# Side-chain replacements in a minibinder against a restriction endonuclease

A tryptophan projects from a helix of the target, a restriction endonuclease from a Bacillota bacterium, with aliphatic and charged residues around it. Facing it is a helical minibinder of 78 residues. All structures and binding outcomes described here are computed, and none has been measured.

Target sequence: MAYPPYYIIKNRLPQPDLNDILKAISLQQEYIEHIRDTKNEKSRKIELVLKPGLEKLGFSHSVTNRSYPLFQQGCLFEVDYFNPPKGIAIEIERSNLYTKVWLALIKMLEAEKIRHGLIMVPTQRTFRNKLENSYEITYKRLRDSTRNLLCHLDSLIVIGY

Starting binder: MSRRVAEKLLDLMIEEVKEDLDDIESMEEAKKELKEAFEELEKSHGDPELKEAFREALRKALRLIEEAIREKRRRERR

Predicted structure:
């Protein structure tokens, strides 16, 4: 199976743009999997591994209103990656609870300039000595819960890592 | 984001908390994650009434987890 795996909940992102992002992620597979599987590592390390490749594609890292007026004035939200010309946001999550995934979606729904939302979640996590597939669980919850809640979003894609 | 959509998402977050928790260690981790989500929400500037609704939902989720921990500990003392 090709890496990274992904599920589409809704998609109007041009296939070349999606393919370029998936390729940027796949080139870093070994680093991402190592960070994923290392106890107490943070998703920010994955953000930093992906930074050179995503910046070549036009993404900016750690976007707030200070760098680009994405949210209403006074909002201090931060998006992990945003591509202004293409309206693509990427959020990288590592949480045991899927609350952070819902918050990532809320951030995407608060910014009308975000047209395409990509949420990266791990395909495996050790949780209480059990291996949990957060990627499959996240997809099913978003698929089942958000069909009529996506507002202005043209795309919502769950990427496994 | 409309108020109706935001309220629906908050309801889904609360139901998710209720469904995912089955032992004290997972409940403690959930508390940590909710506190981090609360910190992130405080960075929002949107509609004040909607922001307060988010706060109240997160407080409710924390109370539910704390009650579940207390109940689980009571049963384990037996």

At each step a script makes replacements in the incumbent, the best design so far, and the variant is compared with it. Replaced residues always belong to the binder, and the partners they touch belong to the target.

## M13Q

Met13, in the binder's first helix, packs against the target's Thr99 and Trp102. With glutamine there, computed binding goes down, and the starting design remains the incumbent. The variant has no reliable pose, so its contacts are unknown. A polar amide may be poorly suited to lying against the tryptophan ring.

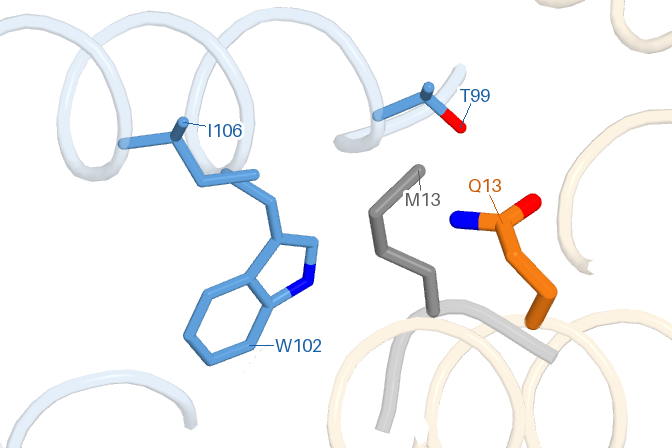
M13Q laid onto the earlier design's pose near Thr99, Trp102 and Ile106, with the old side chain gray, the new one orange and target residues blue. Only one of the repeated predictions is pictured each time, with dashes for its possible hydrogen bonds; the text follows the consensus of the predictions, so the two can differ.

## E16H/G46N

Glu16, in the first helix, touches Tyr98, hydrogen-bonds to Trp102 and forms a salt bridge with Arg141. Gly46, in a loop, has no steady partner. Computed binding rises sharply, and both replacements are carried forward. His16 packs against Trp102 and Arg141, while Asn46 grazes Gly74. A ring may suit these flat side chains well enough to outweigh the lost salt bridge, though neither replacement is tested alone.

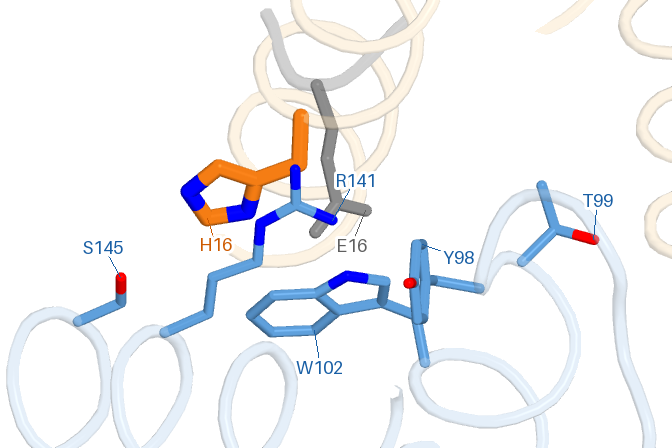
E16H with the target's Tyr98, Trp102 and Arg141.

## L9V

Leu9, in the first helix, rests on Trp102 and Leu149. Valine leaves computed binding about level, and the incumbent stays. Val9 keeps Trp102 and exchanges Leu149 for Leu105 and Ile106, apparently trading one hydrophobic contact surface for a comparable one.

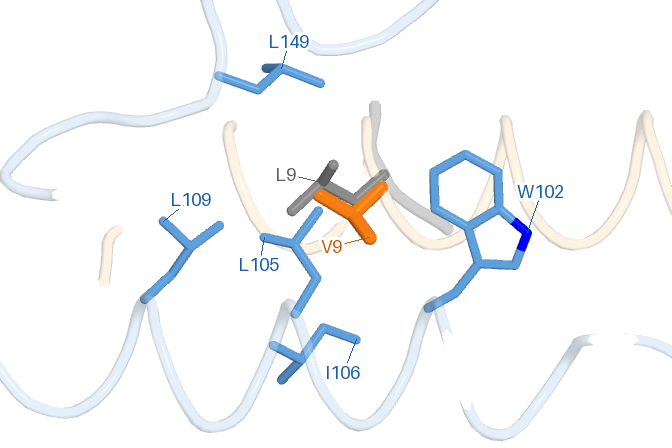
L9V with the target's Trp102, Leu105, Ile106 and Leu149.

## L9I/L50K/F54Y

Leu9 still lies on Trp102 and Leu149; in the third helix, Leu50 brushes Glu110 and Phe54 brushes Ile106. Computed binding goes up, making this the incumbent. Ile9 packs on Trp102, Leu105 and Ile106, Lys50 forms a salt bridge with Glu110, and Tyr54 stays marginal. Since valine reached the same partners without benefit, the new charge pair is a plausible cause, but it is not isolated.

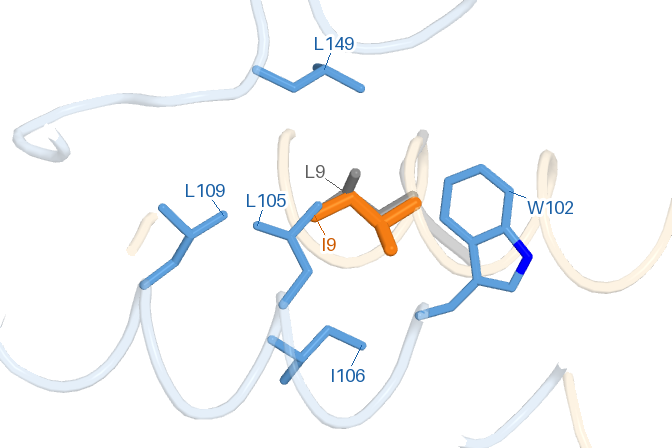
L9I with the target's Trp102, Leu105, Ile106 and Leu149.

## L34M/K43E

Both positions lie in the second helix, where Leu34 packs on Thr99 and Lys43 only skims Leu76. Computed binding hardly moves, and neither replacement is kept. Met34 and Glu43 repeat the old contacts. The tolerated charge reversal suggests that position 43 has no important electrostatic role.

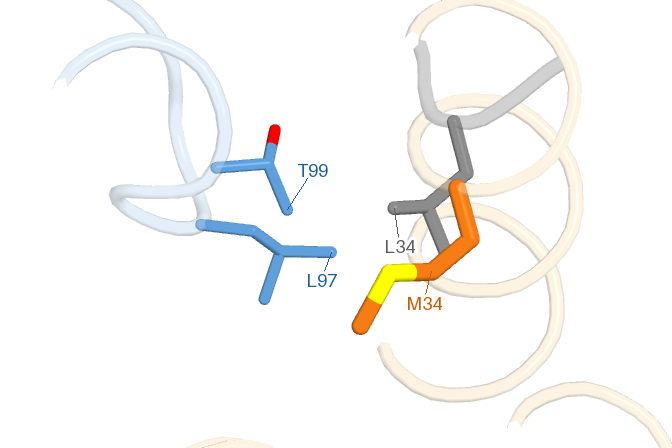
L34M with the target's Leu97 and Thr99.

## L10P/L34F

Leu10, in the first helix, contacts Ile106, and Leu34 contacts Thr99. Again computed binding is essentially unchanged, so the incumbent holds. Neither Pro10 nor Phe34 touches the target steadily. New hydrogen bonds from the binder's His16 to Arg141 and Ser145 may compensate, although proline ordinarily strains a helix.

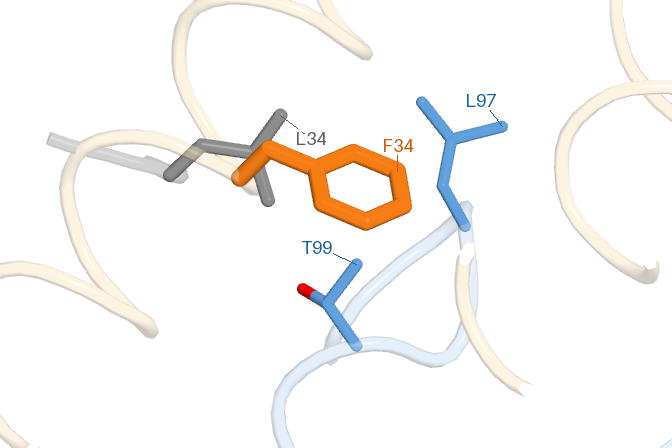
L34F with the target's Leu97 and Thr99.

## K43H/S44N

Near the end of the second helix, Lys43 grazes Leu76, while Ser44 packs on Leu76 and Phe77 and makes a backbone-to-backbone hydrogen bond with Leu76. The pair raises computed binding and joins the incumbent. His43 and Asn44 keep the same contacts, which leaves the gain unexplained locally. Farther away, the binder's Val17 and Glu33 gain contact with Leu97, and Glu33 hydrogen-bonds to Thr99.

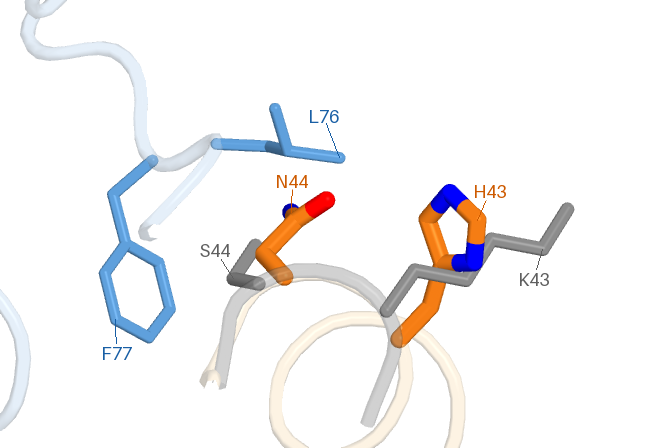
S44N and K43H with the target's Leu76 and Phe77.

## M1N/L12Q/H45Y

The terminal Met1 covers Ile106, Leu109 and Glu110, and Leu12, in the first helix, packs on Trp102 and Ser145. The loop residue His45 touches Cys75 and Phe77 and hydrogen-bonds to Glu110. Computed binding falls steeply, and the variant is dropped. Asn1 has no steady contact, Gln12 adds a hydrogen bond to Ser145, and Tyr45 loses Cys75 but keeps the bond to Glu110. Making positions 1 and 12 polar probably sacrifices hydrophobic burial, though the three effects cannot be separated.

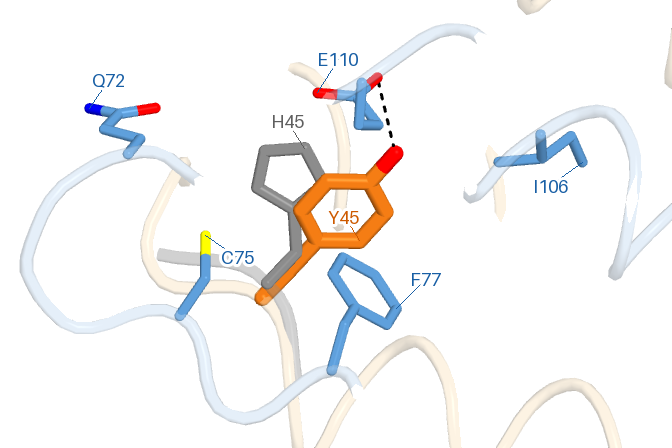
H45Y with the target's Cys75, Phe77 and Glu110.

## L12S/S26D/E40L

Leu12 lies against Trp102 and Ser145. In the second helix, Ser26 touches Arg128, and Glu40 packs on Leu103 and pairs with Lys100. Down goes computed binding, leaving the incumbent in place. Ser12 reaches only Trp102, Asp26 gains a salt bridge with Arg128, and Leu40 merely brushes Phe77. The losses at positions 12 and 40 seem to outweigh the new charge pair.

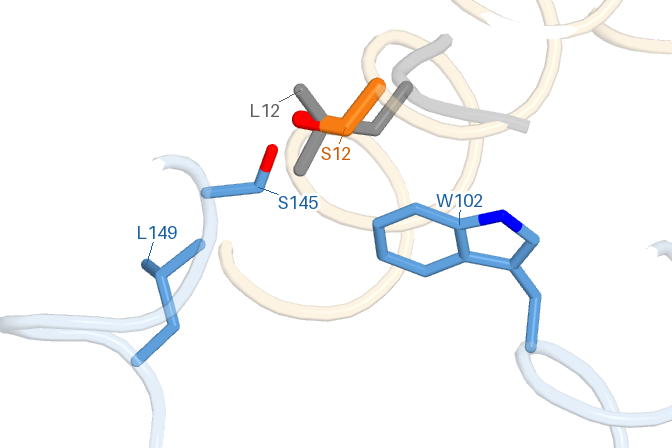
L12S with the target's Trp102, Ser145 and Leu149.

## D20F/N44M

Asp20, in the first helix, touches Leu97, forms a salt bridge with Arg141 and makes a backbone hydrogen bond to Arg128. Asn44 packs on Leu76 and Phe77 and bonds to the Leu76 backbone. The result is a large drop in computed binding, and both replacements are discarded. Phe20 packs on Leu97, Tyr98 and Arg141, and Met44 on Phe77 and Glu110, but the old polar links are gone. Nonpolar packing appears to be a poor substitute at one or both sites.

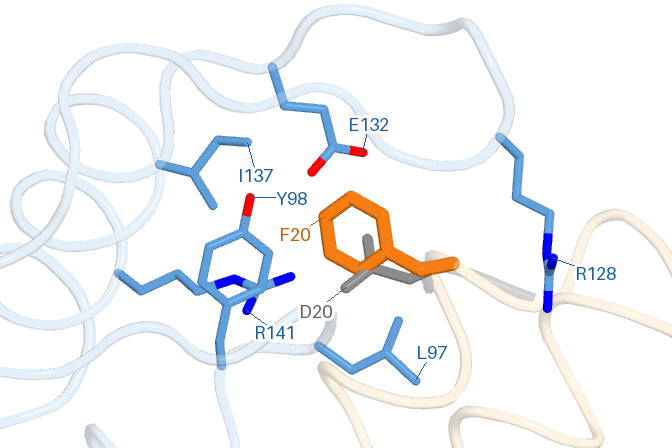
D20F with the target's Leu97, Tyr98, Arg128 and Arg141.

## A30V

Ala30, in the second helix, has only slight contact with Leu97. Computed binding goes down with valine, so alanine stays. Val30 packs on Leu97, but the binder's Val17 loses its own contact there. The larger side chain may displace a neighbour, and β-branching is also less favorable in a helix.

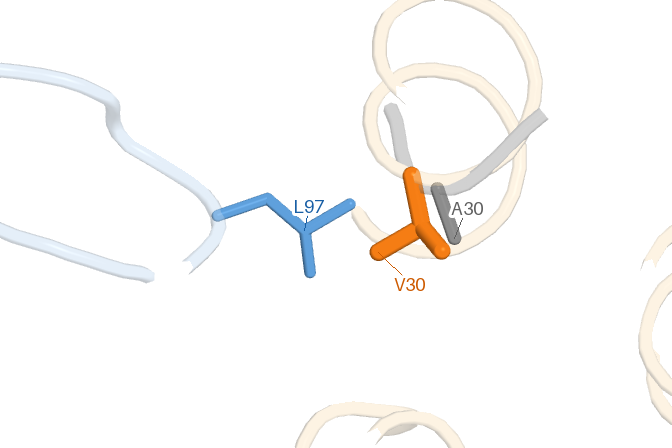
A30V with the target's Leu97.

## L21I

Leu21, in the loop after the first helix, makes no steady contact with the target. This replacement lifts computed binding and is carried forward. Ile21 packs on Leu97, which the binder's Asp20 relinquishes, and the binder's Ser26 gains Phe127. Branching nearer the backbone probably brings nonpolar surface within reach of the target's leucine.

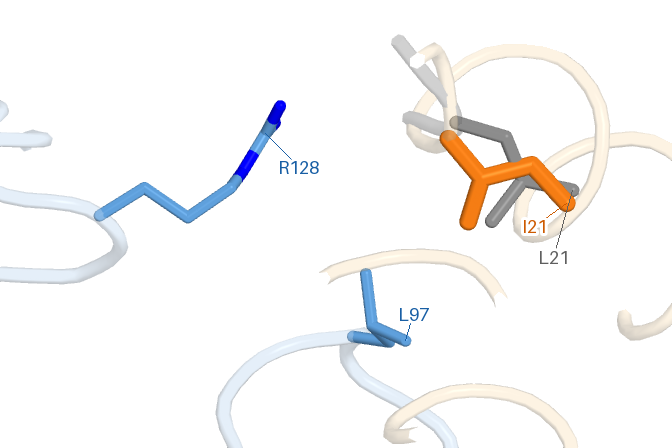
L21I with the target's Leu97 and Arg128.

## L12I

Leu12 packs on Trp102 and Ser145. With isoleucine, computed binding stays about where it was, and the incumbent is retained. Ile12 has the same partners, suggesting that either aliphatic shape serves here.

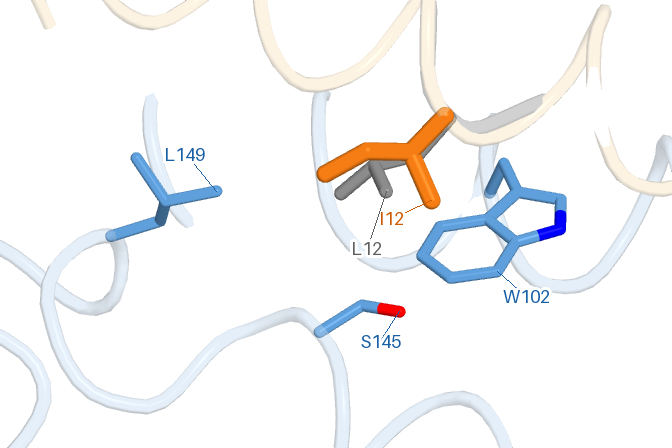
L12I with the target's Trp102, Ser145 and Leu149.

## L12I/M13I/V17I

Along the first helix, Leu12 touches Trp102 and Ser145, Met13 touches Thr99 and Trp102, and Val17 touches Leu97. Computed binding declines, and the set is rejected. Ile12 and Ile13 keep their partners, but Ile17 shifts to Thr99, and the binder's His16 loses its hydrogen bond to Arg141. Because L12I alone was neutral, the cost probably lies at position 13, position 17 or both.

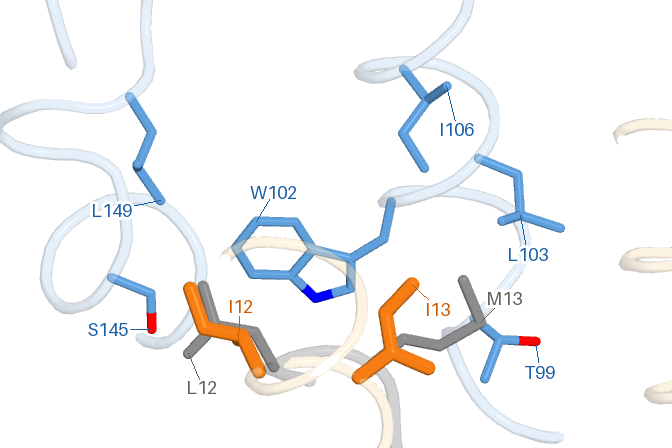
L12I and M13I with the target's Thr99, Trp102 and Ser145.

## K8R/L12I/H45F

Lys8, in the first helix, lies on Leu149, and Leu12 on Trp102 and Ser145. His45 packs on Phe77 and hydrogen-bonds to Glu110. The variant shows lower computed binding and is set aside. Arg8 and Ile12 preserve the old contacts, while Phe45 packs on Cys75, Phe77 and Glu110 without a hydrogen bond. That missing bond is a likely cost, although K8R may contribute.

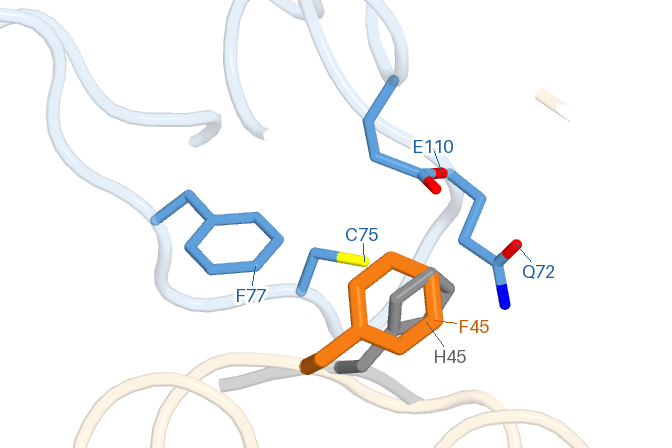
H45F with the target's Cys75, Phe77 and Glu110.

## V17I/H45F

Val17 contacts Leu97, and His45 contacts Phe77 and bonds to Glu110. Computed binding goes down a long way, and the incumbent stands. Ile17 has no steady partner, Phe45 again lacks the hydrogen bond, and the binder's Ile21 and Glu29 also lose Leu97. The extra bulk at position 17 may disturb that cluster, compounding the loss at Glu110.

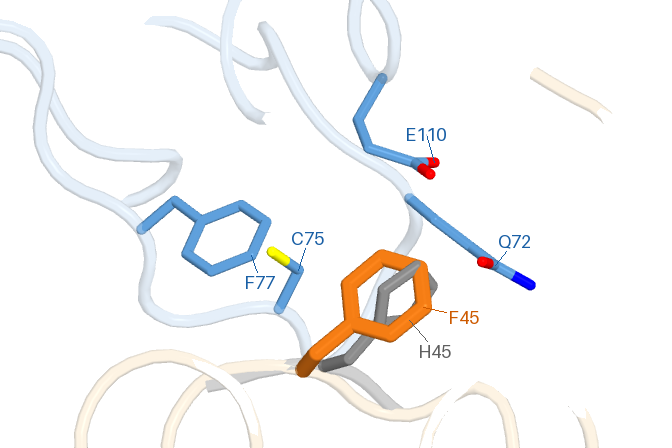
H45F with the target's Gln72, Cys75, Phe77 and Glu110.

## The resulting design

The best design is the incumbent established by L21I, carrying L9I/E16H/L21I/K43H/S44N/G46N/L50K/F54Y. Its computed binding is far above that of the start, and its interface is predicted with confidence.

Final binder: MSRRVAEKILDLMIEHVKEDIDDIESMEEAKKELKEAFEELEHNHNDPEKKEAYREALRKALRLIEEAIREKRRRERR

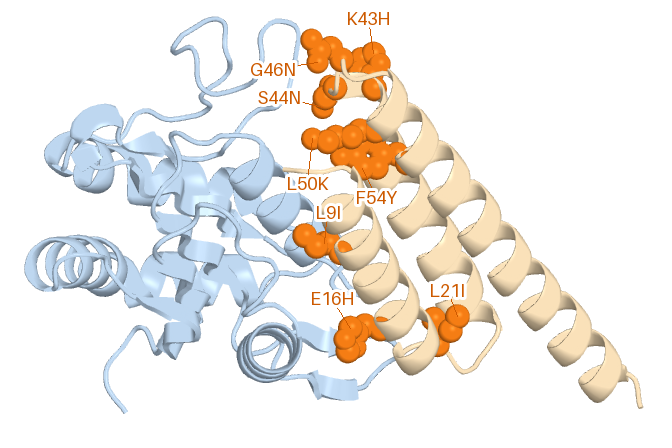
The whole final complex, with the target pale blue, the binder pale orange and side chains that differ from the start as orange spheres.

## What the target asks of a binder

Around the target's Trp102, the predictions favor nonpolar side chains at binder positions 9, 12 and 13, with methionine at 13 and histidine at 16. Met1 extends this cover over Ile106 and Leu109. The target's Leu97 appears to need a close fit, supplied by the binder's Val17 and Ile21 with a small Ala30 alongside.

Elsewhere the favored contacts are largely polar. The binder's Asp20 pairs with the target's Arg141, and Asp22 and Asp23 with Arg128. Binder Glu33 bonds to the backbone of Asn96 and Leu97, Asn44 to the backbone of Leu76, and His45 and Lys50 both engage Glu110. Several of these preferences rest on combined replacements and remain tentative.

The predictions argue against polar replacements at binder positions 1, 12 and 13, added bulk at 17 or 30, and nonpolar residues that remove the polar links at 20, 44 or 45.